The target is a bacterial methionine-tRNA ligase, the enzyme that attaches methionine to its tRNA; the chain used here may be only one domain of it.

Target sequence: MSEAGKTEPVVPHPPTPPAAPAQAAQATIEDFQRLAFRVGIITAAADHPNADRLLVLTVDIGEGQPRQVVAGIRGSYEAASLVGKHVVVVANLKPAMLRGVESQGMVLAASDGTSLVLVSPEKPVPAGRPVK

The binder is a nanobody, numbered sequentially along its chain, as is the target.

Starting sequence: QVKLEESGGGSVQAGGSLRLSCAASGHISFYSERGWFRQVPGKEREGVARIQNIFGGRWYADSVRDRFTISQDNAKNTVYLQMNSLKLEDTAIYYCTLEDLDDSPSGGPPEVWGQGTQVTVSS

Predicted structure:
């Protein structure tokens, strides 16, 4: 710990990079409210053409046009088994290009240490309903 | 530029265990996969294990499934390979790898490689 330095150069310093978050840093309720979670229904799924561990999902979230969502669940699910499944979608992420395919959200999954398991409403809920 | 540095290699008797570590310096994309490849002299490099940064999925080659476990500690920017029940066939140079899903096509080799660490399994 330095106790000196009562006078500093007048030259502006670049901002100090933020410290990397310790483990699971706490989020505020405002952070949580920035995310838009929606119920989605998978209407189609396919293997990603350029990535062995990704699937390309077509997901209805009640917008009149489906979303294309890339998901890292290929080792845990076969594409054919996914049609009709309900999922939880983070709907307001910036789109990303993943191996040349655009992803317009993220589906939530839990890990059991070996496999990914999709997060789904326990009872039927229409596509597009908010999740809180 | 991301740099990868492996440690934890060495010699062990068959049936034994080793834990490899791979520390990364520099920025790692949320949409990245880190992992391990290995190479027996005279053979092609082969994938051993991979872990997805944000998606969280894990993948293992059939030859190591149930014996090897990949994990990550994002606070230390480090991935680990726990290798149990080692066999003579696991003798190889092990390379840590990084693949940024934003930047390179699937199916090609990862763009970032460590220098490799030798694992030798003896009877």
């Amino acid at each position: 710990m330095s106790e000196a330095g009562k006078t500093e150069p007048v030259v502006p310093h670049p901002p100090t990079p933020p410290a990397a978050p310790a483990q699971a840093a706490q989020a505020t309720i405002e952070d949580f409210q920035r995310l838009a979670f929606r119920v989605g229904i998978i209407t189609a799924a396919a293997d990603h053409p350029n990535a062995d561990r990704l699937l390309v999902l077509t997901v209805d979230i009640g917008e009149g046009q489906p979303r294309q969502v890339v998901a890292g669940i290929r080792g845990s699910y076969e594409a054919a088994s996914l049609v009709g499944k309900h999922v939880v979608v983070v709907a307001n992420l910036k789109p990303a290009m993943l191996r040349g395919v655009e992803s317009q959200g993220m589906v939530l999954a839990a890990s059991d240490g070996t496999s990914l398991v999709l997060v789904s409403p326990e009872k039927p809920v229409p596509a597009g309903r908010p999740v809180k | 530029q991301v740099k990868l540095e492996e440690s934890g290699g060495g010699s062990v008797q068959a049936g034994g265990s080793l834990r490899l570590s791979c520390a990364a310096s520099g920025h790692i994309s949320f949409y990245s996969e880190r992992g391990w490849f290995r190479q027996v002299p005279g053979k092609e490099r082969e994938g051993v294990a991979r872990i997805q940064n944000i998606f969280g999925g894990r993948w293992y080659a059939d030859s190591v499934r149930d014996r090897f476990t990949i994990s990550q500690d994002n606070a230390k920017n480090t991935v680990y390979l726990q290798m149990n029940s080692l066999k003579l066939e696991d003798t190889a140079i092990y390379y840590c790898t990084l693949e940024d899903l934003d930047d390179s096509p699937s199916g090609g080799p990862p763009e970032v490689w460590g220098q490799g660490t030798q694992v030798t399994v003896s009877s």

The site combines the target's strand residues A96, M97, L98 and L116 with loops carrying N50, D52, R53, L54, G72, R99 and M106. All structures and binding outcomes here are computed, and none has been measured. Each candidate is compared with the parent sequence, the best design up to that point.

If the binder takes on I54F in CDR2, its engagement with the target will likely be impaired. The isoleucine only grazes target M106, whereas phenylalanine rests against it. That extra contact does not explain the loss.

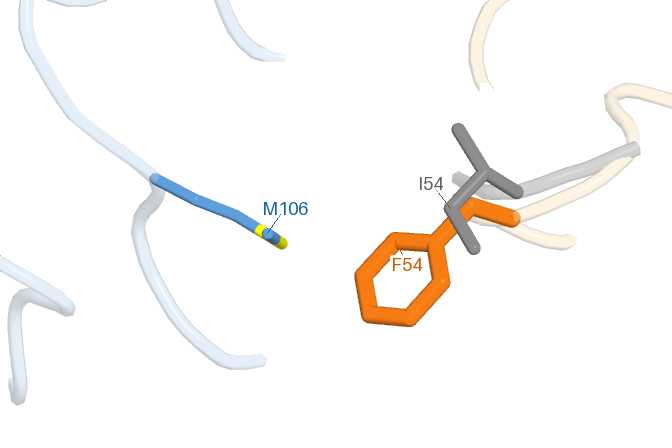
Binder I54F beside target M106, with the old side chain gray, the new one orange and target residues blue. Here and below, any dashes link polar atoms that lie close in one sampled model; only those that persist from model to model count as bonds in the text.

Next, E33D/F55N/R58T is predicted to make the binder's hold much looser, and yields no reliable pose. In the parent, E33 in CDR1 forms a salt bridge with target R53, F55 lies against target L54, G72 and L98, and R58 hydrogen-bonds to the backbone of target G113. With all three changed, none can be singled out.

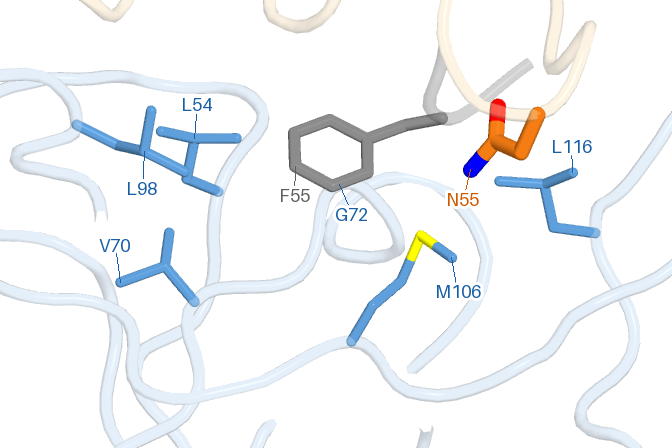
Binder F55N with target L54, G72, L98 and M106.

For this binder, Q52L/R58T/D102E/D103E is expected to help binding, and it becomes the parent sequence. In CDR2, leucine gives up glutamine's hydrogen bond to the backbone of target R53 and nestles against R53 and G72, while the shorter T58 loses the G113 bond. In CDR3, binder residues 102 and 103 remain marginal. Leucine may suit the nonpolar stem of the target's arginine, but the gain belongs to the set.

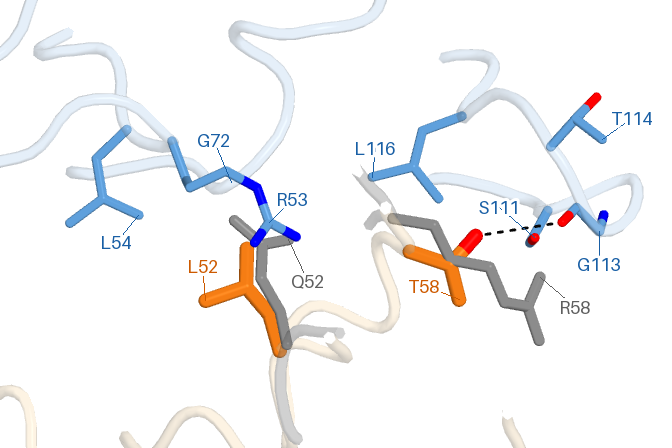
Binder Q52L/R58T near target R53, G72, G113 and T114.

With L101S, predicted affinity falls sharply, and no dependable pose emerges. The parent's L101, in CDR3, pairs backbone to backbone with target R99 and leans its side chain on that residue. Serine could still form the backbone bond, so the missing nonpolar bulk is the likelier cause.

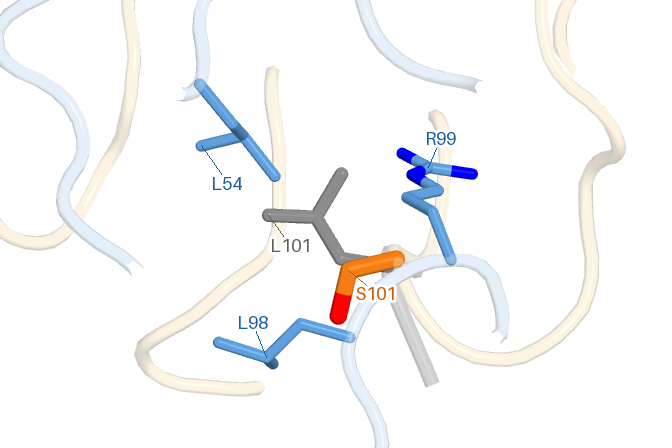
Binder L101S with target L54, L98 and R99.

The F55N variant's computed affinity is roughly maintained, and the parent stays. The ring leaves a largely hydrophobic patch of target L54, V70, G72, L98 and M106. Asparagine instead hydrogen-bonds to the G72 backbone and meets target L116, while binder F30 and W59 gain contacts. These gains plausibly offset the lost ring.

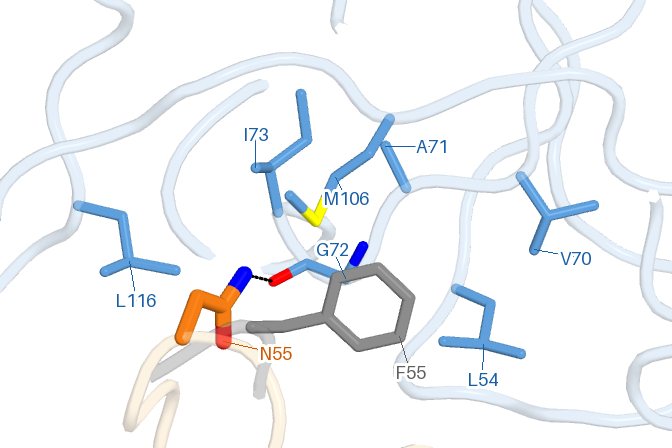
Binder F55N with target L54, V70, G72 and L116.

The Y31N/L52R/S104A variant should bind far less tightly than the parent sequence; it cannot be placed with confidence. In the parent, Y31 covers target A96 and L98, L52 adjoins target R53, and S104 has a backbone hydrogen bond with target R99. Losing the ring or putting one arginine beside another could each be costly.

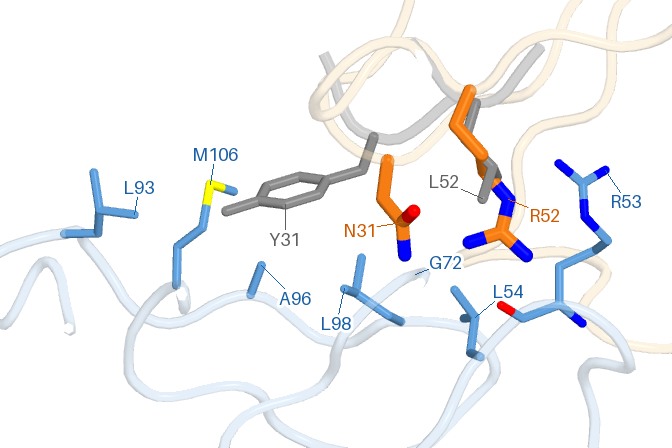
Binder Y31N/L52R, laid onto the parent's pose, near target R53, A96 and L98.

If the binder takes on Y31R/E33R/G57L/W59F, its engagement will likely be severely impaired. No trustworthy pose results, but the parent's E33, G57 and W59 all contact target R53, and Y31 covers a nonpolar patch. Reversing the charge at binder position 33 could turn attraction into repulsion, though this candidate does not isolate that effect.

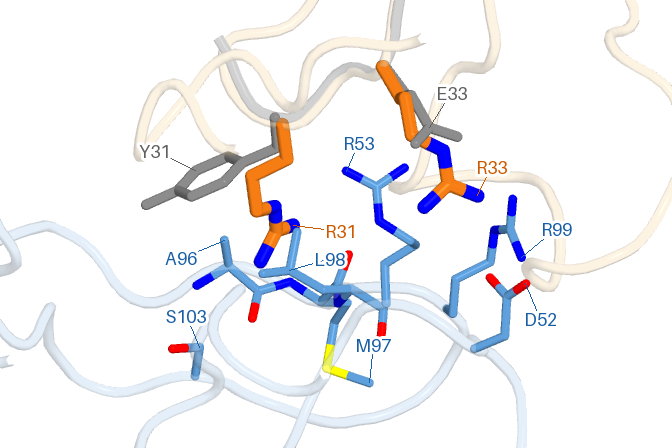
Binder Y31R/E33R, laid onto the parent's pose, near target R53, A96 and L98.

R34M/F55N/S106D is predicted to loosen the binder's hold. Binder residue 34 makes no lasting contact in either form, and N55 again bonds to the backbone of target G72. Aspartate at binder position 106 drops serine's backbone hydrogen bond with target R99, and the pose shifts. Since F55N alone is neutral, the other replacements or their combination probably bear the cost.

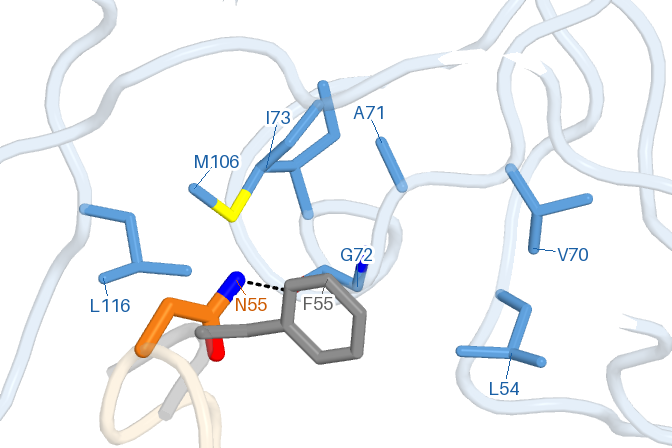
Binder F55N with target L54, G72 and M106.

For this binder, R50S/E99D/L101N/G107S is expected to hinder binding greatly. Serine at binder position 50 hydrogen-bonds to target R53 but forfeits arginine's salt bridge with target D52. Binder D99 keeps the salt bridge with target R99, N101 adds a hydrogen bond to it, and S107 stays peripheral. New hydrogen bonds may repay little here, since polar groups must shed water to form them.

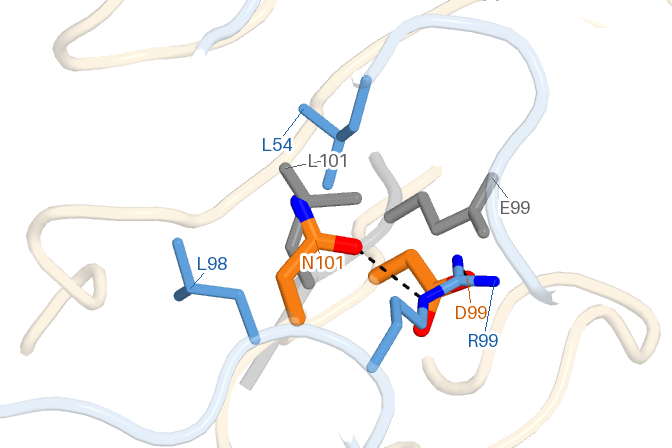
Binder L101N/E99D with target L54, L98 and R99.

With I54L/S104W/S106H, predicted affinity falls steeply. The new leucine still meets target M106, and W104 keeps the backbone hydrogen bond with target R99, which H106 loses. These modest changes do not account for so large a drop.

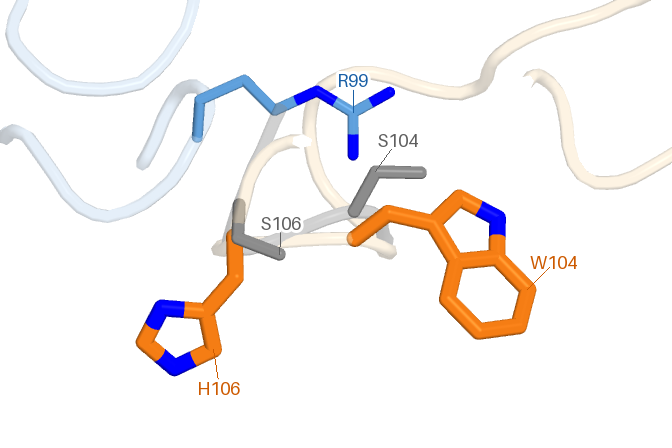
Binder S104W/S106H beside target R99, with the parent laid onto the new pose.

The Y31F/F55L/G56R/G57E variant's computed affinity decreases greatly. Binder F31 retains tyrosine's contacts, and R56 finds no steady partner. Binder L55 leaves the ring's patch for target A109 and L116, and binder I54 loses target M106. Meanwhile, E57 gains a salt bridge with target R53 and hydrogen bonds with target G75 and S76. Glycines allow backbone shapes that other residues resist, so strain might outweigh these additions.

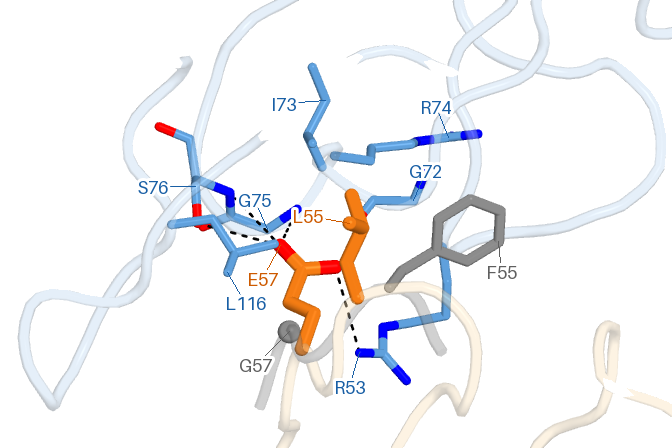
Binder F55L/G57E with target R53, G75, S76 and L116.

The S32N/F55N/E103D/S106D variant should bind much less tightly than the parent sequence, and its placement is uncertain. Binder S32 and E103 have no steady target contacts to lose, while F55 and S106 do. F55N and S106D appear together in a weaker candidate for a second time, but the cause remains unresolved.

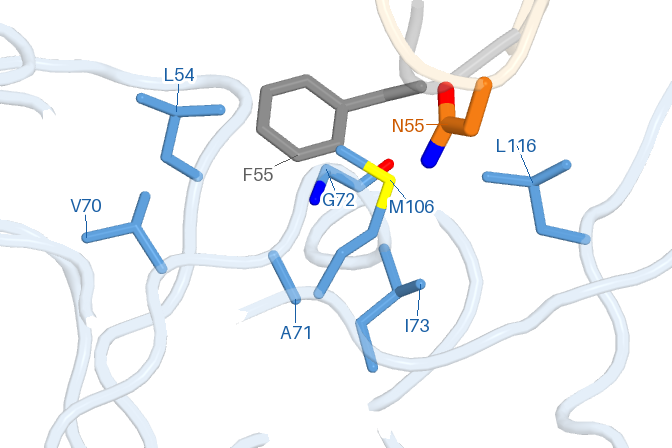
Binder F55N, laid onto the parent's pose, near target L54, G72 and M106.

If the binder takes on G107E, its engagement will likely be preserved, and the parent stays. Where the CDR3 glycine only skims the target, glutamate reaches target N50 and A51 and forms a salt bridge with R53 as the pose shifts. It also approaches the negative D52 of the target, which may cancel the benefit.

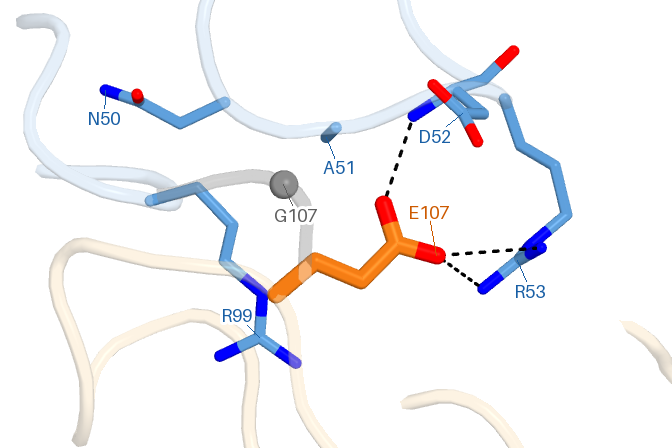
Binder G107E with target N50, A51, D52 and R53.

G57M/L101W/S106R is predicted to make the hold looser. Methionine trades a backbone hydrogen bond with target R53 for nonpolar contact, tryptophan keeps the pairing with target R99 and reaches target A51 and L54, and the new arginine makes only glancing contact. The pose shifts, and binder L52, F55 and S104 lose contacts, suggesting that added bulk unseats the neighbours.

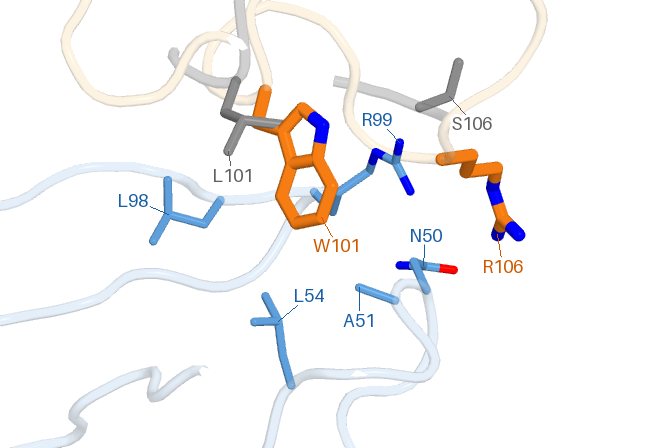
Binder L101W/S106R near target N50, L54 and R99, with the parent laid onto the new pose.

For this binder, T58Q is expected to hinder binding. Threonine brushes target R53 and T114, and glutamine just as lightly brushes G113 and T114. The pose shifts, but these faint contacts offer no clear explanation.

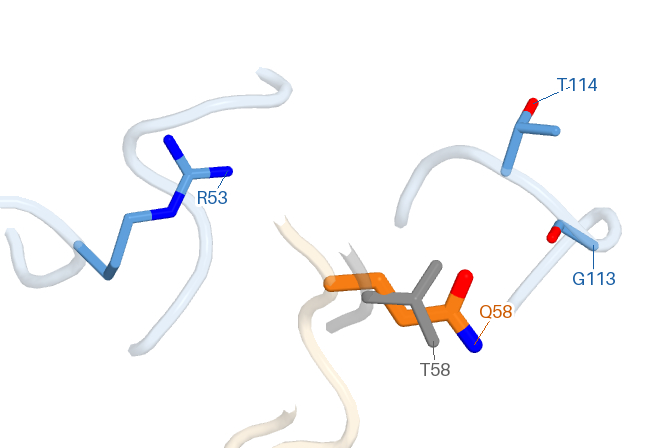
Binder T58Q near target R53, G113 and T114.

With S106E, predicted affinity rises, and this candidate becomes the parent sequence. The CDR3 serine's backbone hydrogen bond with target R99 gives way to slight contact with target N50, so direct contacts do not explain the gain. Negative charge near the target's arginines might contribute, but aspartate here appears only in weaker combinations, so charge alone is not a safe explanation.

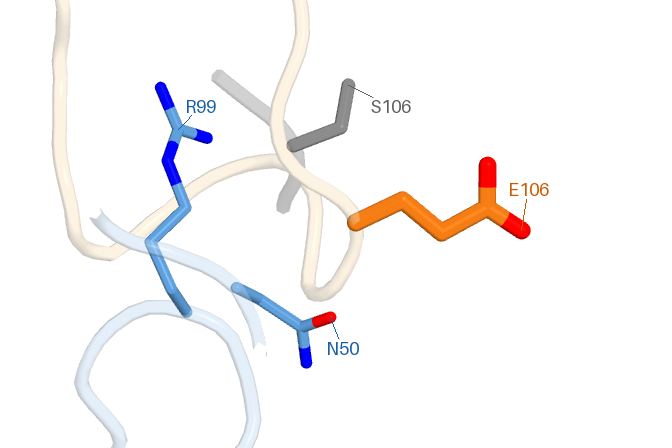
Binder S106E near target N50 and R99.

On this parent, the I54F variant's computed affinity is about maintained, and the replacement is not kept. The ring loosens isoleucine's contact with target M106, which binder F30 and Y31 take up, while binder L52 and F55 lose contact with target L54. The same replacement is unfavorable in the starting design, so its effect seems to depend on its surroundings.

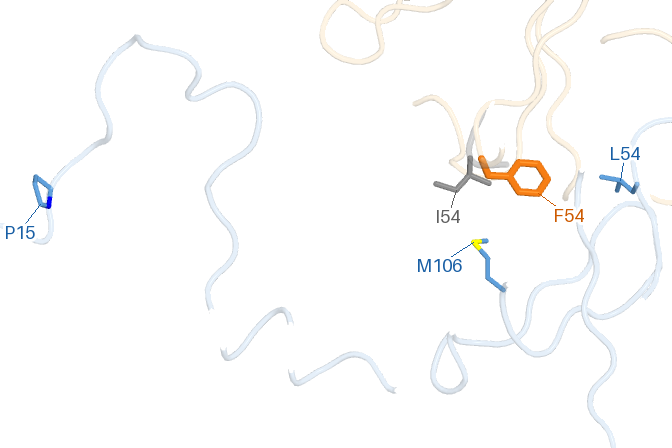
Binder I54F near target L54 and M106.

The E33D/I54F/F55N variant should bind more tightly than the parent sequence, and it is carried forward. Binder D33 keeps the salt bridge with target R53 without glutamate's closeness to target D52. Binder F54 settles on target G72, N55 bonds to that residue's backbone and meets target L116, and binder L101 gains contact with target L54. Reduced repulsion and repacking may cooperate, though no replacement earns separate credit, and E33D and F55N also belong to an earlier, much weaker candidate.

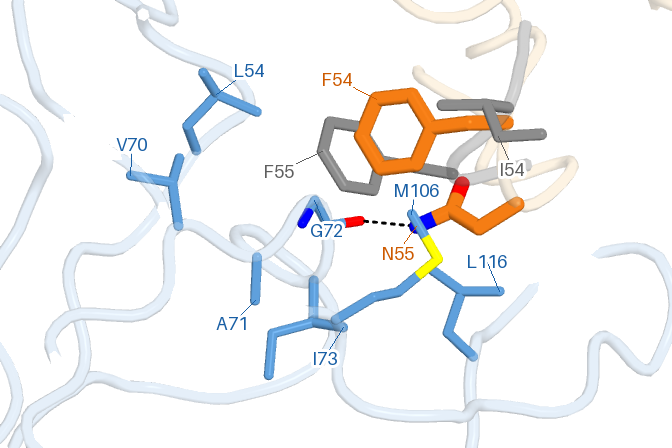
Binder I54F/F55N with target L54, G72, M106 and L116.

The best design therefore carries E33D/Q52L/I54F/F55N/R58T/D102E/D103E/S106E. It is predicted to bind far better than the start, with a confidently modelled interface.

Final sequence: QVKLEESGGGSVQAGGSLRLSCAASGHISFYSDRGWFRQVPGKEREGVARILNFNGGTWYADSVRDRFTISQDNAKNTVYLQMNSLKLEDTAIYYCTLEDLEESPEGGPPEVWGQGTQVTVSS

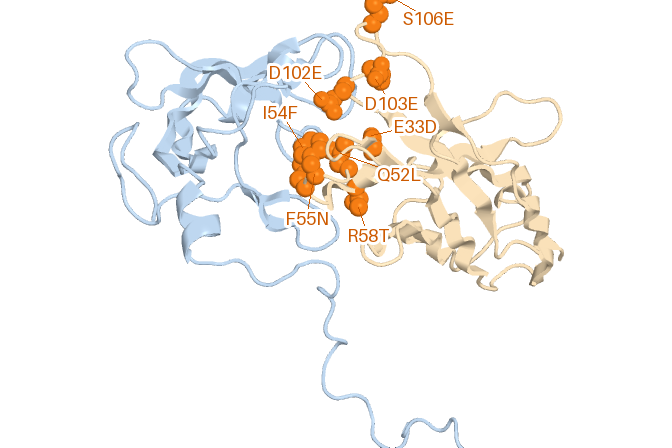
The final complex, with the target pale blue, the binder pale orange and side chains that differ from the start as orange spheres.

The predictions favor a binder built around the target's two arginines. Target R53 is best met by an acid at binder position 33, with L52 and W59 alongside, G57 forming a backbone bond, and binder R50 pairing with target D52. Target R99 is met by CDR3 backbone hydrogen bonds, a salt bridge from binder E111, and leucine at position 101, the side chain with the clearest individual support. Nearby, glutamate is favored over serine at binder position 106, and threonine over glutamine at 58.

Aromatic binder residues F30 and Y31 cover target M106, A96 and L98. At target G72, the favored arrangement combines a ring at binder position 54 with a hydrogen-bonding asparagine at 55, in the company of D33.

The predictions argue against a small polar residue at binder position 101. More tentatively, because the evidence comes from combined replacements, they disfavor new positive charges near target R53, removing the ring at binder position 31, and enlarging binder G57. Added contacts alone are a poor guide, since several candidates gain them with no predicted improvement.